The target was an AlpA family transcriptional regulator from Enterobacterales.

Target sequence: MESQKLLRLAQVRAKTGLCKSQIYAHMKEKQFPSSIKIGPTAVAWLEQEIDEWINIKISESRGVISN

Starting nanobody, numbered sequentially rather than by an antibody scheme: EVQLVESGGGVVQPGGSLRLSCAASGFTVSTNSLYWYRQAAGIERELIASIFSFGQTFYVKSVKGRFTISRDNSENTMYLQMNSLRAEDTGLYYCAKFSDNTRYIDPLNPNSMAYWGQGTLVTVSS

This is the structural model for those sequences.
């Protein structure tokens, strides 16, 4: 059985420090994890992908990696 | 079952080029994050490049501008094109993937990875 955790927008904002418009702008440019549709008007993100993105951004900001 | 198999390593002169392959099974490369690591003699594996599930790529400073990650969905394979090779690029090259159940992934820590290939040896010498 899978034990993946889904995050809603408010949780994604809290973990990343990004506002809604920044999240969707980055998604449009393929620079942020894609959302998953979980209902007719509801989306979520895989926490694993959000955590991966955060750690890469930290490494990028510290000059360890670059795009 | 998830499996990763690297190939394409060999002996090359400084300034030369090689293309490494990471053939994957048990998942689709075009929708999964994958990582290249290398290990020189006597040191720990180090991250050198990554490609996210959403397609963005990242490189460490020492390879940025010389190495390029790509994916080919039809062959379910990730590639590492290595140009302008230097002696310090010598080492075993591994591809790696985290588990779908992993929480708090840190790609800079190789212990975050659940799946590794066997490695392909790259030797850069004159």
């Amino acid at each position: 059985m899978e034990s993946q955790k889904l995050l809603r927008l408010a949780q994604v904002r809290a973990k990343t420090g990004l506002c809604k418009s920044q999240i969707y702008a980055h998604m449009k440019e393929k620079q942020f994890p894609s959302s998953i549709k979980i209902g007719p008007t509801a989306v979520a993100w895989l926490e694993q992908e959000i955590d991966e993105w955060i750690n890469i951004k930290i490494s990028e900001s510290r000059g360890v990696i670059s795009n | 079952e998830v499996q990763l198999v690297e190939s394409g390593g060999g002996v090359v002169q400084p300034g030369g080029s090689l293309r490494l392959s990471c053939a994957a099974s048990g998942f689709t490369v075009s929708t999964n994050s994958l990582y290249w690591y290398r290990q020189a003699a006597g040191i720990e594996r180090e991250l050198i490049a990554s490609i996210f599930s959403f397609g963005q790529t990242f490189y460490v400073k020492s390879v940025k501008g010389r190495f390029t990650i790509s994916r080919d969905n039809s062959e379910n394979t990730m590639y590492l094109q290595m140009n302008s090779l230097r002696a310090e690029d010598t080492g075993l090259y591994y591809c790696a993937k985290f588990s779908d159940n992993t929480r708090y992934i840190d790609p800079l820590n190789p212990n975050s990875m659940a799946y590794w290939g066997q490695g392909t040896l790259v030797t850069v010498s004159s």

Every structure and effect described here came from computational prediction, and none was measured.

## Mutant 1: F58L

Phe58, in the nanobody's CDR2 loop, rested against target Ile56, Glu60, Ile65, Ser66 and Asn67. Against the starting design, which served as the first template, F58L likely tied on binding and was not kept. Leucine reached the same five residues, suggesting that this patch did not need an aromatic ring. Elsewhere, binder Arg103 gained a salt bridge to target Glu2, while binder Gln56 and Pro107 lost touch with target Asn67 and Ile56, respectively.

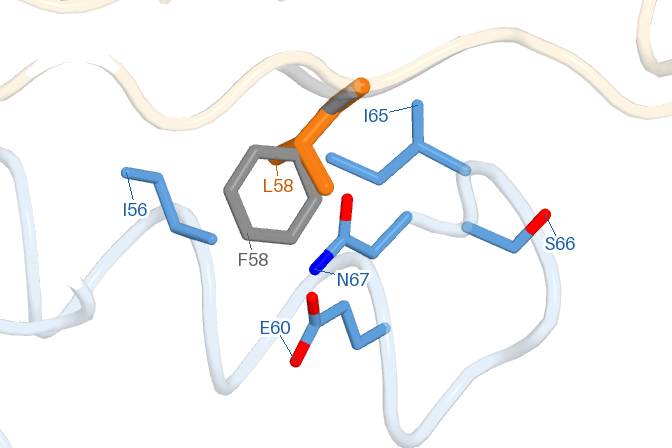
F58L, with the old side chain in gray, the new one in orange, and target Ile56, Glu60, Ile65, Ser66 and Asn67 in blue. Only one of the repeated predictions is pictured each time, with dashes for its possible hydrogen bonds; a bond that most other predictions lack is treated as absent in the text.

## Mutant 2: T57A

Binder Thr57 only grazed Ser66 and Asn67 at the target's C-terminus. T57A was predicted to be neutral for binding, and the template stayed. Alanine brushed the same residues, so threonine's hydroxyl and methyl groups probably added little to the interface.

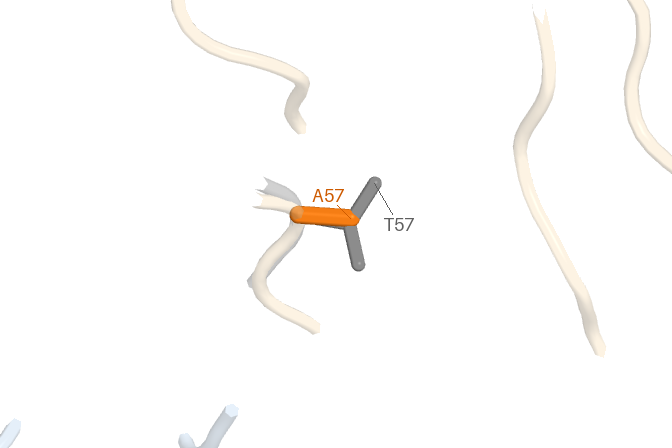
T57A, with no target residue near enough to be drawn.

## Mutant 3: F54L/Q56L

In CDR2, Phe54 lay against the target loop of Lys30, Gln31, Phe32 and Pro33, and binder Gln56 touched target Gln31 and Asn67. Predicted affinity for F54L/Q56L was compromised, and the pair was dropped. The mutant could not be placed reliably on the target, leaving its contacts unknown. Losing the flat ring at 54 was a plausible cause, but this mutant alone could not separate the two substitutions.

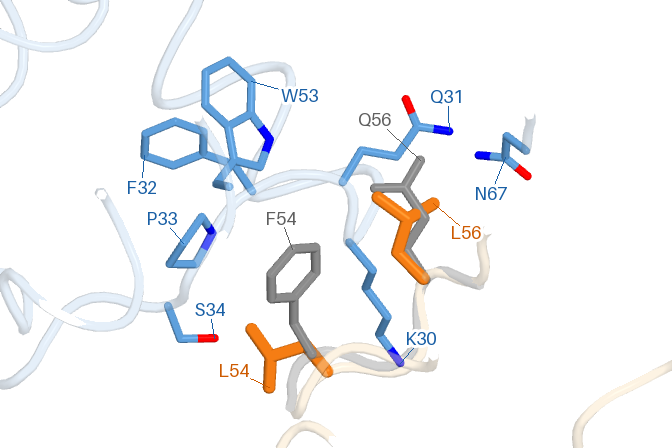
F54L/Q56L laid onto the template's pose, with target Lys30, Gln31, Phe32, Pro33, Ser34, Trp53 and Asn67.

## Mutant 4: S33K/D100H

Ser33 in CDR1 formed a hydrogen bond with target Glu52, and Asp100 in CDR3 bonded through its backbone to target Gln4 and Gln48. S33K/D100H likely lost to the template on binding and was set aside. No dependable complex emerged. Lysine might seem a natural partner for glutamate, but it may have been too long for a space that suited serine. The histidine could equally have been responsible.

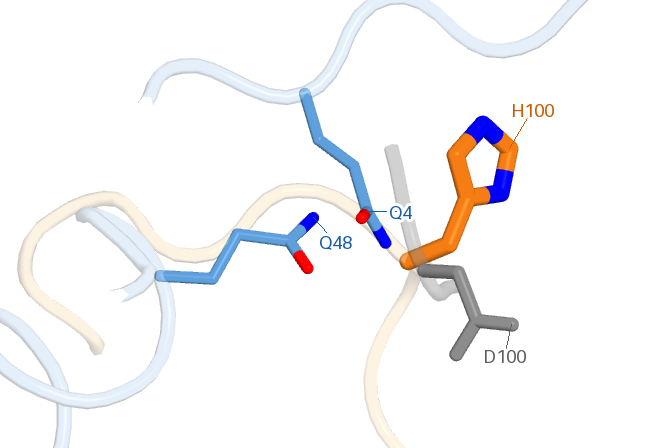
D100H from the double mutant, laid onto the template's pose, with target Gln4 and Gln48.

## Mutant 5: Y59F

Binder Tyr59 shared a backbone-to-backbone hydrogen bond with target Ser66. Y59F, which removed the ring's hydroxyl, was computed to be neutral for binding and was not adopted. The bond survived, as one would expect of an interaction that used no side-chain atoms.

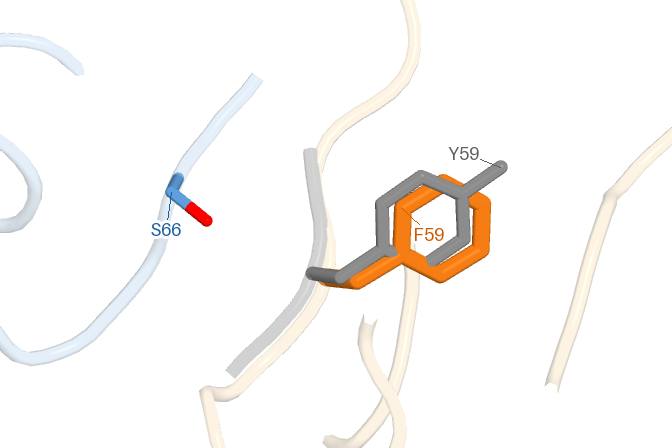
Y59F beside target Ser66.

## Mutant 6: F58H

F58H put a smaller, more polar ring where binder Phe58 met target Ile56, Glu60 and the tail from Ile65 to Asn67. Modelled affinity was essentially unaltered, so phenylalanine stayed. Histidine kept all those partners except Glu60. Binder Gln56 also parted from target Asn67, and binder Asp100 lost its bond to target Gln48. The site appeared to accept some polarity as long as a side chain still covered it.

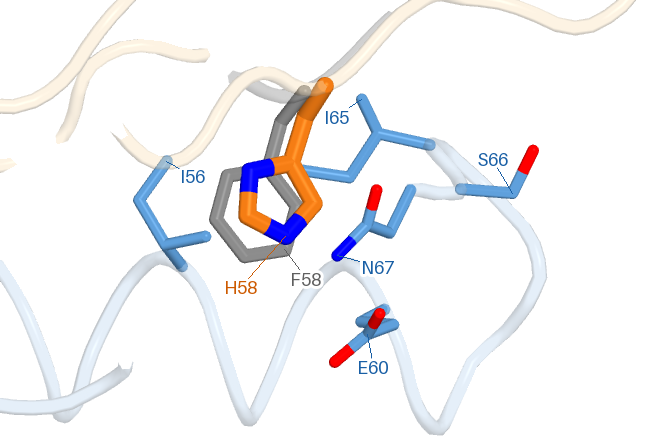
F58H among target Ile56, Glu60, Ile65, Ser66 and Asn67.

## Mutant 7: Q56L/R103Y

Binder Gln56 touched target Gln31 and Asn67, while Arg103 in CDR3 formed a salt bridge with target Glu47. Against the template, Q56L/R103Y likely tied on binding and was not carried forward. Leu56 retained only Gln31, and Tyr103 made a backbone hydrogen bond to target Glu2 in place of the salt bridge. Unless the two effects cancelled, that bridge was dispensable. The tolerance of Leu56 also pointed to F54L as the likelier problem in mutant 3.

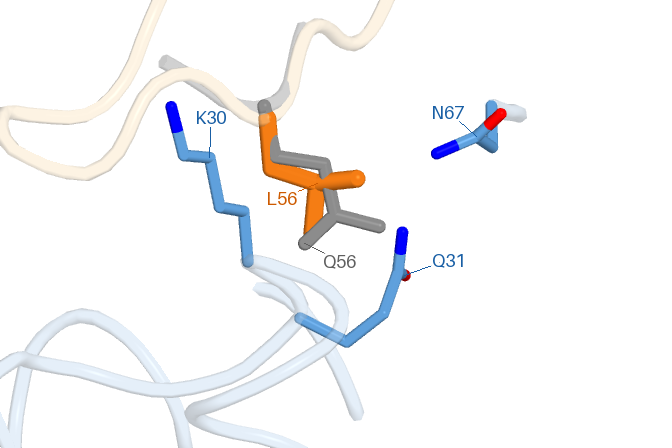
Q56L with target Lys30, Gln31 and Asn67.

## Mutant 8: F58L/T102Q

Binder Phe58 covered target Ile56, Glu60 and the C-terminal tail, and Thr102 in CDR3 bonded through its backbone to target Gln48. F58L/T102Q was expected to be neutral for binding, leaving the template in place. Leu58 missed Glu60 this time, Gln102 kept the backbone bond, and neighboring Asn101 picked up target Met1. As at binder position 59, a main-chain interaction seemed to leave the side chain free to vary.

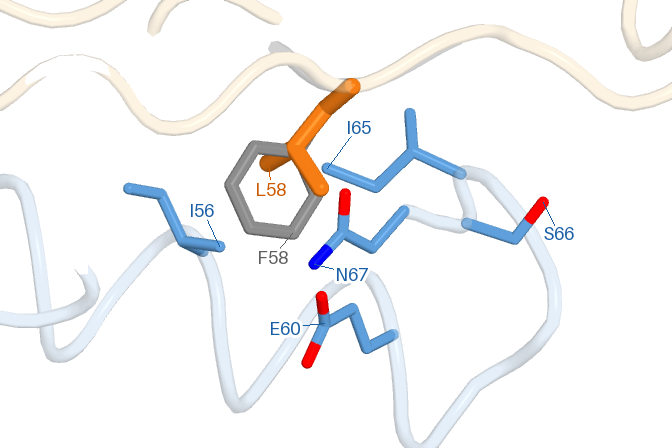
F58L from the double mutant, with target Ile56, Glu60, Ile65, Ser66 and Asn67.

## Mutant 9: F54I

F54I changed only binder Phe54, whose ring leaned on the target loop from Lys30 to Pro33. Predicted affinity was compromised, and the substitution was rejected. There was no trustworthy binding geometry to inspect. Isoleucine is strongly hydrophobic but branches near the backbone and has no flat face, so shape and reach probably mattered here beyond hydrophobicity alone.

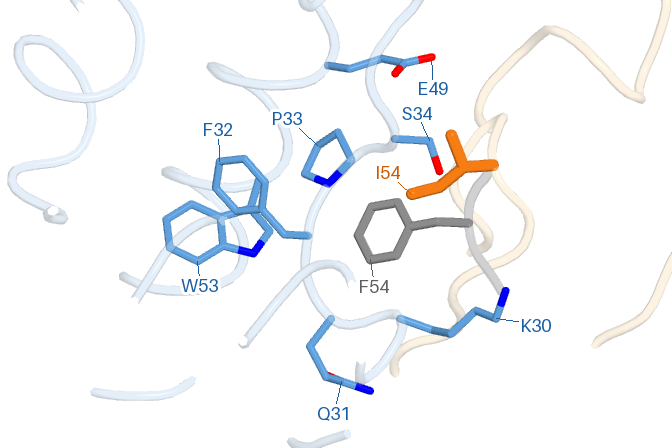
F54I laid onto the template's pose, with target Lys30, Gln31, Phe32, Pro33, Ser34, Glu49 and Trp53.

## Mutant 10: S53D

Ser53 in CDR2 formed a hydrogen bond with Glu49 on the target's helix. Compared with the template, S53D likely lost on binding, and serine was retained. The mutant's position on the target was uncertain. A serine hydroxyl can donate a hydrogen bond to a carboxylate, whereas a charged aspartate side chain cannot and would presumably have repelled Glu49.

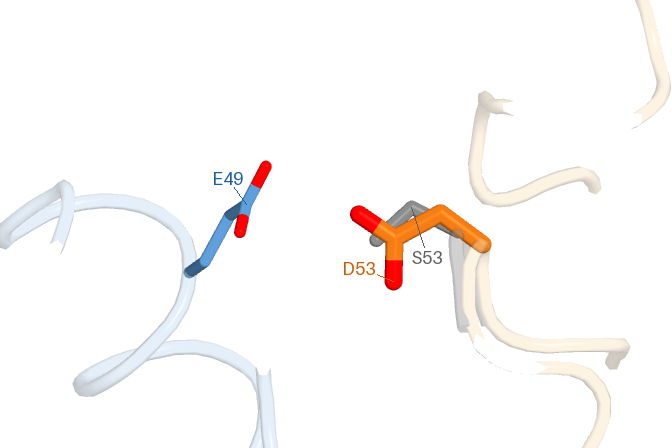
S53D laid onto the template's pose, beside target Glu49.

## Mutant 11: I105P

Ile105 in CDR3 sat against Gln48 and Glu52 of the target helix, with a backbone hydrogen bond to target Asn55. I105P was predicted to be favorable for binding, and this mutant became the template.

Proline preserved those interactions and added contact with target Asp51. A backbone bond to target Gln48 passed from binder Asp100 to Asn101, and binder Gln56 let go of target Asn67. Because its ring restricts backbone rotation, proline may have held CDR3 in a shape suited to the helix, in addition to the extra packing.

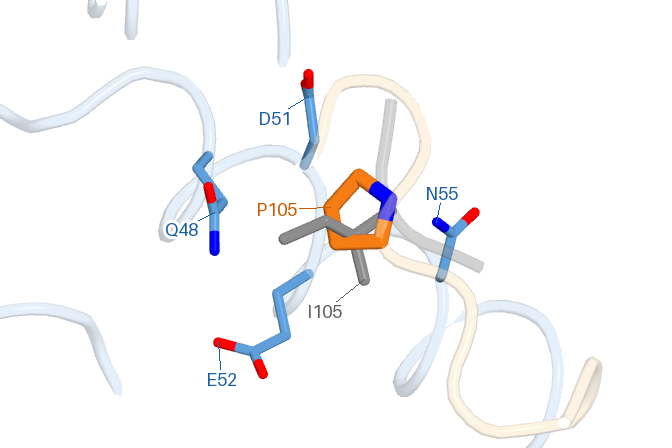
I105P with target Gln48, Asp51, Glu52 and Asn55.

## Mutant 12: F54E

In the new template, binder Phe54 touched target Trp53 as well as the loop from Lys30 to Pro33. Computed affinity for F54E was severely compromised, and it was discarded. No convincing complex was obtained. Glutamate probably gave up the ring's packing while bringing a negative charge into a largely nonpolar site near target Glu49. Any attraction to target Lys30 apparently did not compensate.

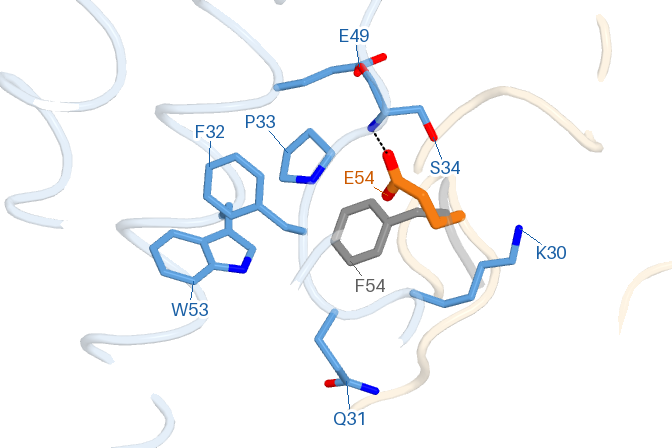
F54E laid onto the template's pose, with target Lys30, Gln31, Phe32, Pro33, Ser34, Glu49 and Trp53.

## Mutant 13: F54W

F54W enlarged the binder ring that lay against target Trp53 and the loop from Lys30 to Pro33. Against the template, it likely won on binding by a wide margin and was carried forward with I105P.

Trp54 gave up target Lys30, kept Gln31, Phe32, Pro33 and Trp53, and reached Glu49. In the nanobody framework, Lys61 regained packing and a hydrogen bond with the backbone of target Gly63. The broad indole probably filled the space between the target's loop and helix more completely. A preference for a large aromatic face would also explain the poorer results with isoleucine, glutamate and the leucine double mutant.

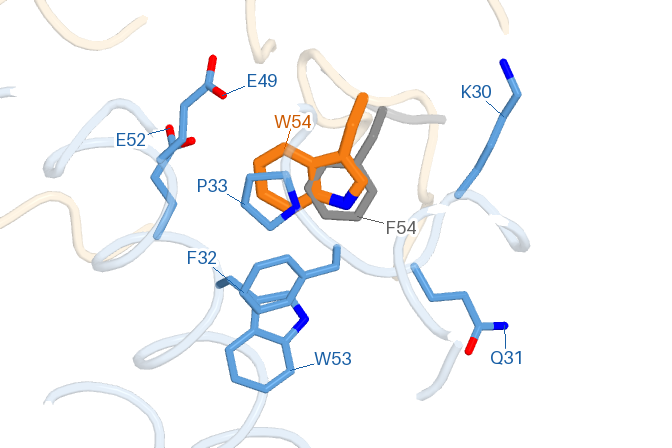
F54W with target Lys30, Gln31, Phe32, Pro33, Glu49, Glu52 and Trp53.

## Mutant 14: S33L

Binder Ser33 still made its hydrogen bond to target Glu52. S33L was predicted to be strongly unfavorable for binding and was not kept. Leucine touched Glu52 but could not hydrogen-bond to it. Among other shifts, binder Trp54 lost target Gln31 and binder Thr102 lost its bond to target Gln48. The bulkier side chain may have covered a charged group without satisfying it and nudged the neighboring loops. Such crowding would also fit the Lys33 double mutant.

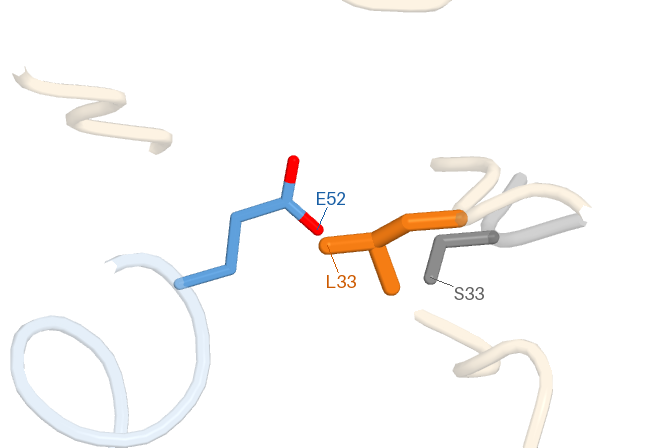
S33L beside target Glu52.

## Mutant 15: Y59V

Y59V removed the whole ring from binder Tyr59, whose main chain paired with that of target Ser66. Expected affinity was about the same, and the template was unchanged. Valine maintained the pairing, again suggesting that this side chain mattered little. Binder Lys64 lost its bond to target Asn67, and binder Arg103 its packing against target Glu2, at no evident cost.

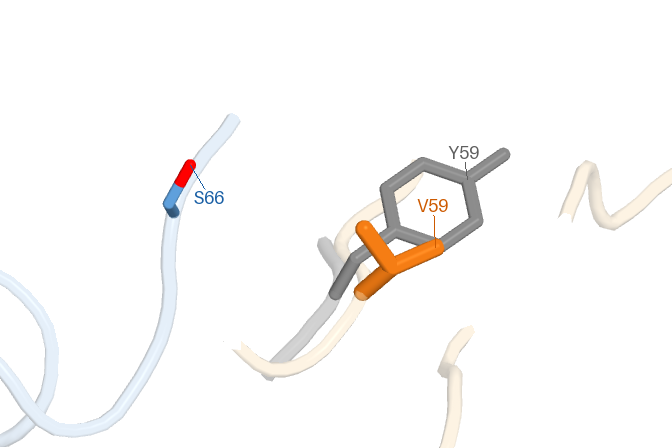
Y59V beside target Ser66.

## Mutant 16: L108P

Leu108 in CDR3 nestled against target Ser59 and Val64, where the helix gave way to the tail. L108P likely lost heavily to the template on binding, so leucine stayed.

Pro108 made no lasting contact with the target. Binder Phe58 also lost target Glu60 and Ser66, and binder Trp54 lost target Gln31. Proline probably lacked the reach of leucine and may have distorted the loop. The contrast with position 105, where proline preserved the existing contacts, showed how much its effect could depend on location.

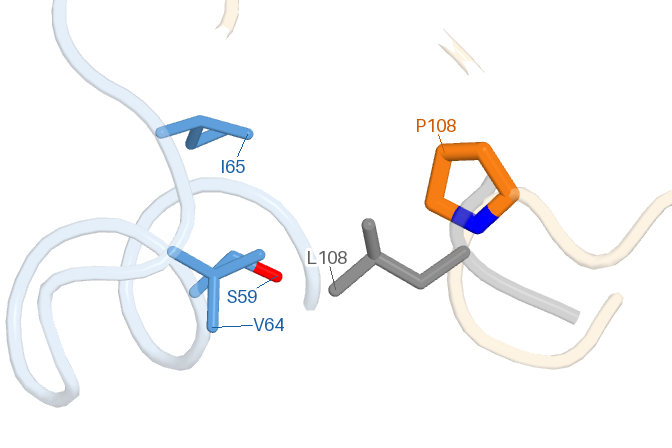
L108P with target Ser59, Val64 and Ile65.

## Mutant 17: F52Y/R103N

In this template, Phe52 in CDR2 contacted target Ile56, while binder Arg103 lay against target Glu2 and formed a salt bridge with it. F52Y/R103N was predicted to be highly favorable for binding, and both substitutions entered the template.

Tyr52 touched target Glu52 as well as Ile56, whereas Asn103 had no consistent partner. Binder Trp54, Lys64 and Asp100 gained contact with target Ile56, Asn67 and Gln4, respectively, while binder Lys61 and Phe98 released target Gly63 and Glu52. Tyrosine's polar tip may have suited the boundary between a hydrophobic and an acidic residue, though no hydrogen bond from it was seen. This pair alone could not show which substitution mattered.

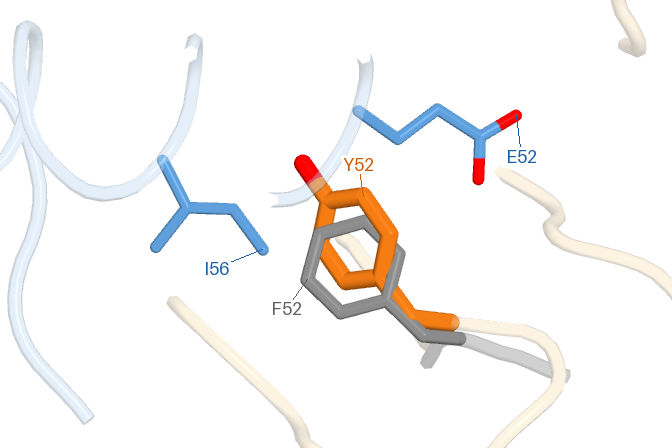
F52Y with target Glu52 and Ile56.

## Mutant 18: N103R

Binder Asn103 had no stable hold on the target, and N103R restored the original arginine while leaving Tyr52 in place. Predicted affinity was effectively unaltered, so the template kept asparagine. Arg103 only skimmed target Glu2 and Asp51. This reversion separated the previous pair: since either residue served at 103, F52Y probably accounted for the gain.

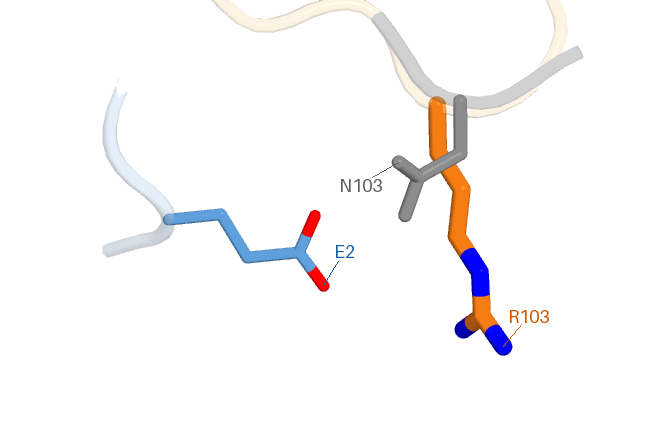
N103R near target Glu2.

## Mutant 19: W54N/Y59H

Binder Trp54 now spanned target Gln31, Phe32 and Pro33 in the loop and Glu49, Glu52, Trp53 and Ile56 in the helix. Binder Tyr59 still paired with the backbone of target Ser66. Against the template, W54N/Y59H likely lost badly on binding and was dropped. Its placement was too uncertain to assign contacts. Neither substitution was tested alone, but position 59 had tolerated phenylalanine and valine, making the exchange of the indole for a small polar amide the likelier cause.

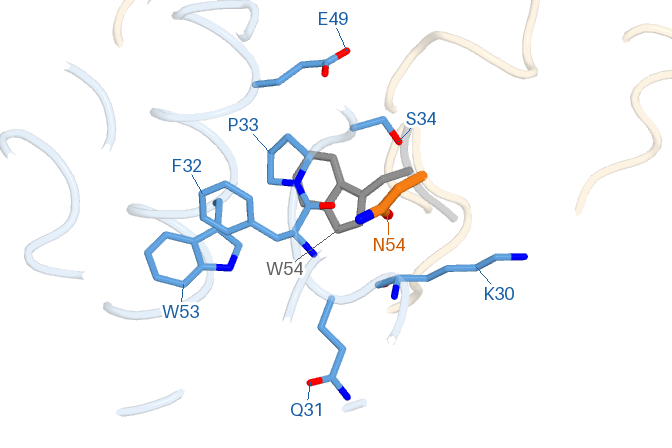
W54N laid onto the template's pose, with target Lys30, Gln31, Phe32, Pro33, Ser34, Glu49 and Trp53.

## The final design and the target's preferences

The best design was mutant 17, which carried F52Y/F54W/R103N/I105P relative to the start. It was predicted to bind far better than the starting nanobody, and its interface was modelled with confidence.

Final sequence: EVQLVESGGGVVQPGGSLRLSCAASGFTVSTNSLYWYRQAAGIERELIASIYSWGQTFYVKSVKGRFTISRDNSENTMYLQMNSLRAEDTGLYYCAKFSDNTNYPDPLNPNSMAYWGQGTLVTVSS

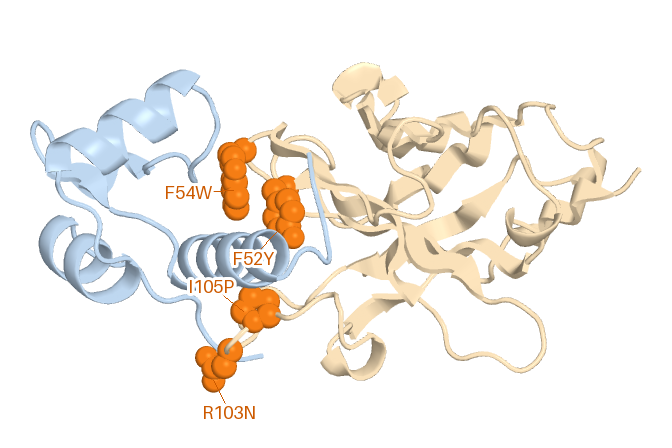
The final complex, with the target in pale blue, the binder in pale orange and the side chains that differ from the start as orange spheres.

The predictions favored a large aromatic side chain at binder position 54, with tryptophan best among those tried, bridging the target's Gln31 to Pro33 loop and its helix. Along that helix they preferred tyrosine at binder position 52, against target Glu52 and Ile56, and proline at 105, against target Asp51 and Glu52. They also favored keeping small hydrogen-bond donors, binder Ser33 and Ser53, opposite target Glu52 and Glu49, and the hydrophobic reach of binder Leu108 toward target Val64.

There was more freedom at binder positions 59 and 102, which bonded through their backbones, and at 56, 57 and 103. Position 58 accepted leucine or histidine in place of phenylalanine. The choices to avoid, according to the predictions, were a smaller nonaromatic residue at 54, bulk at 33, a negative charge at 53 and proline at 108.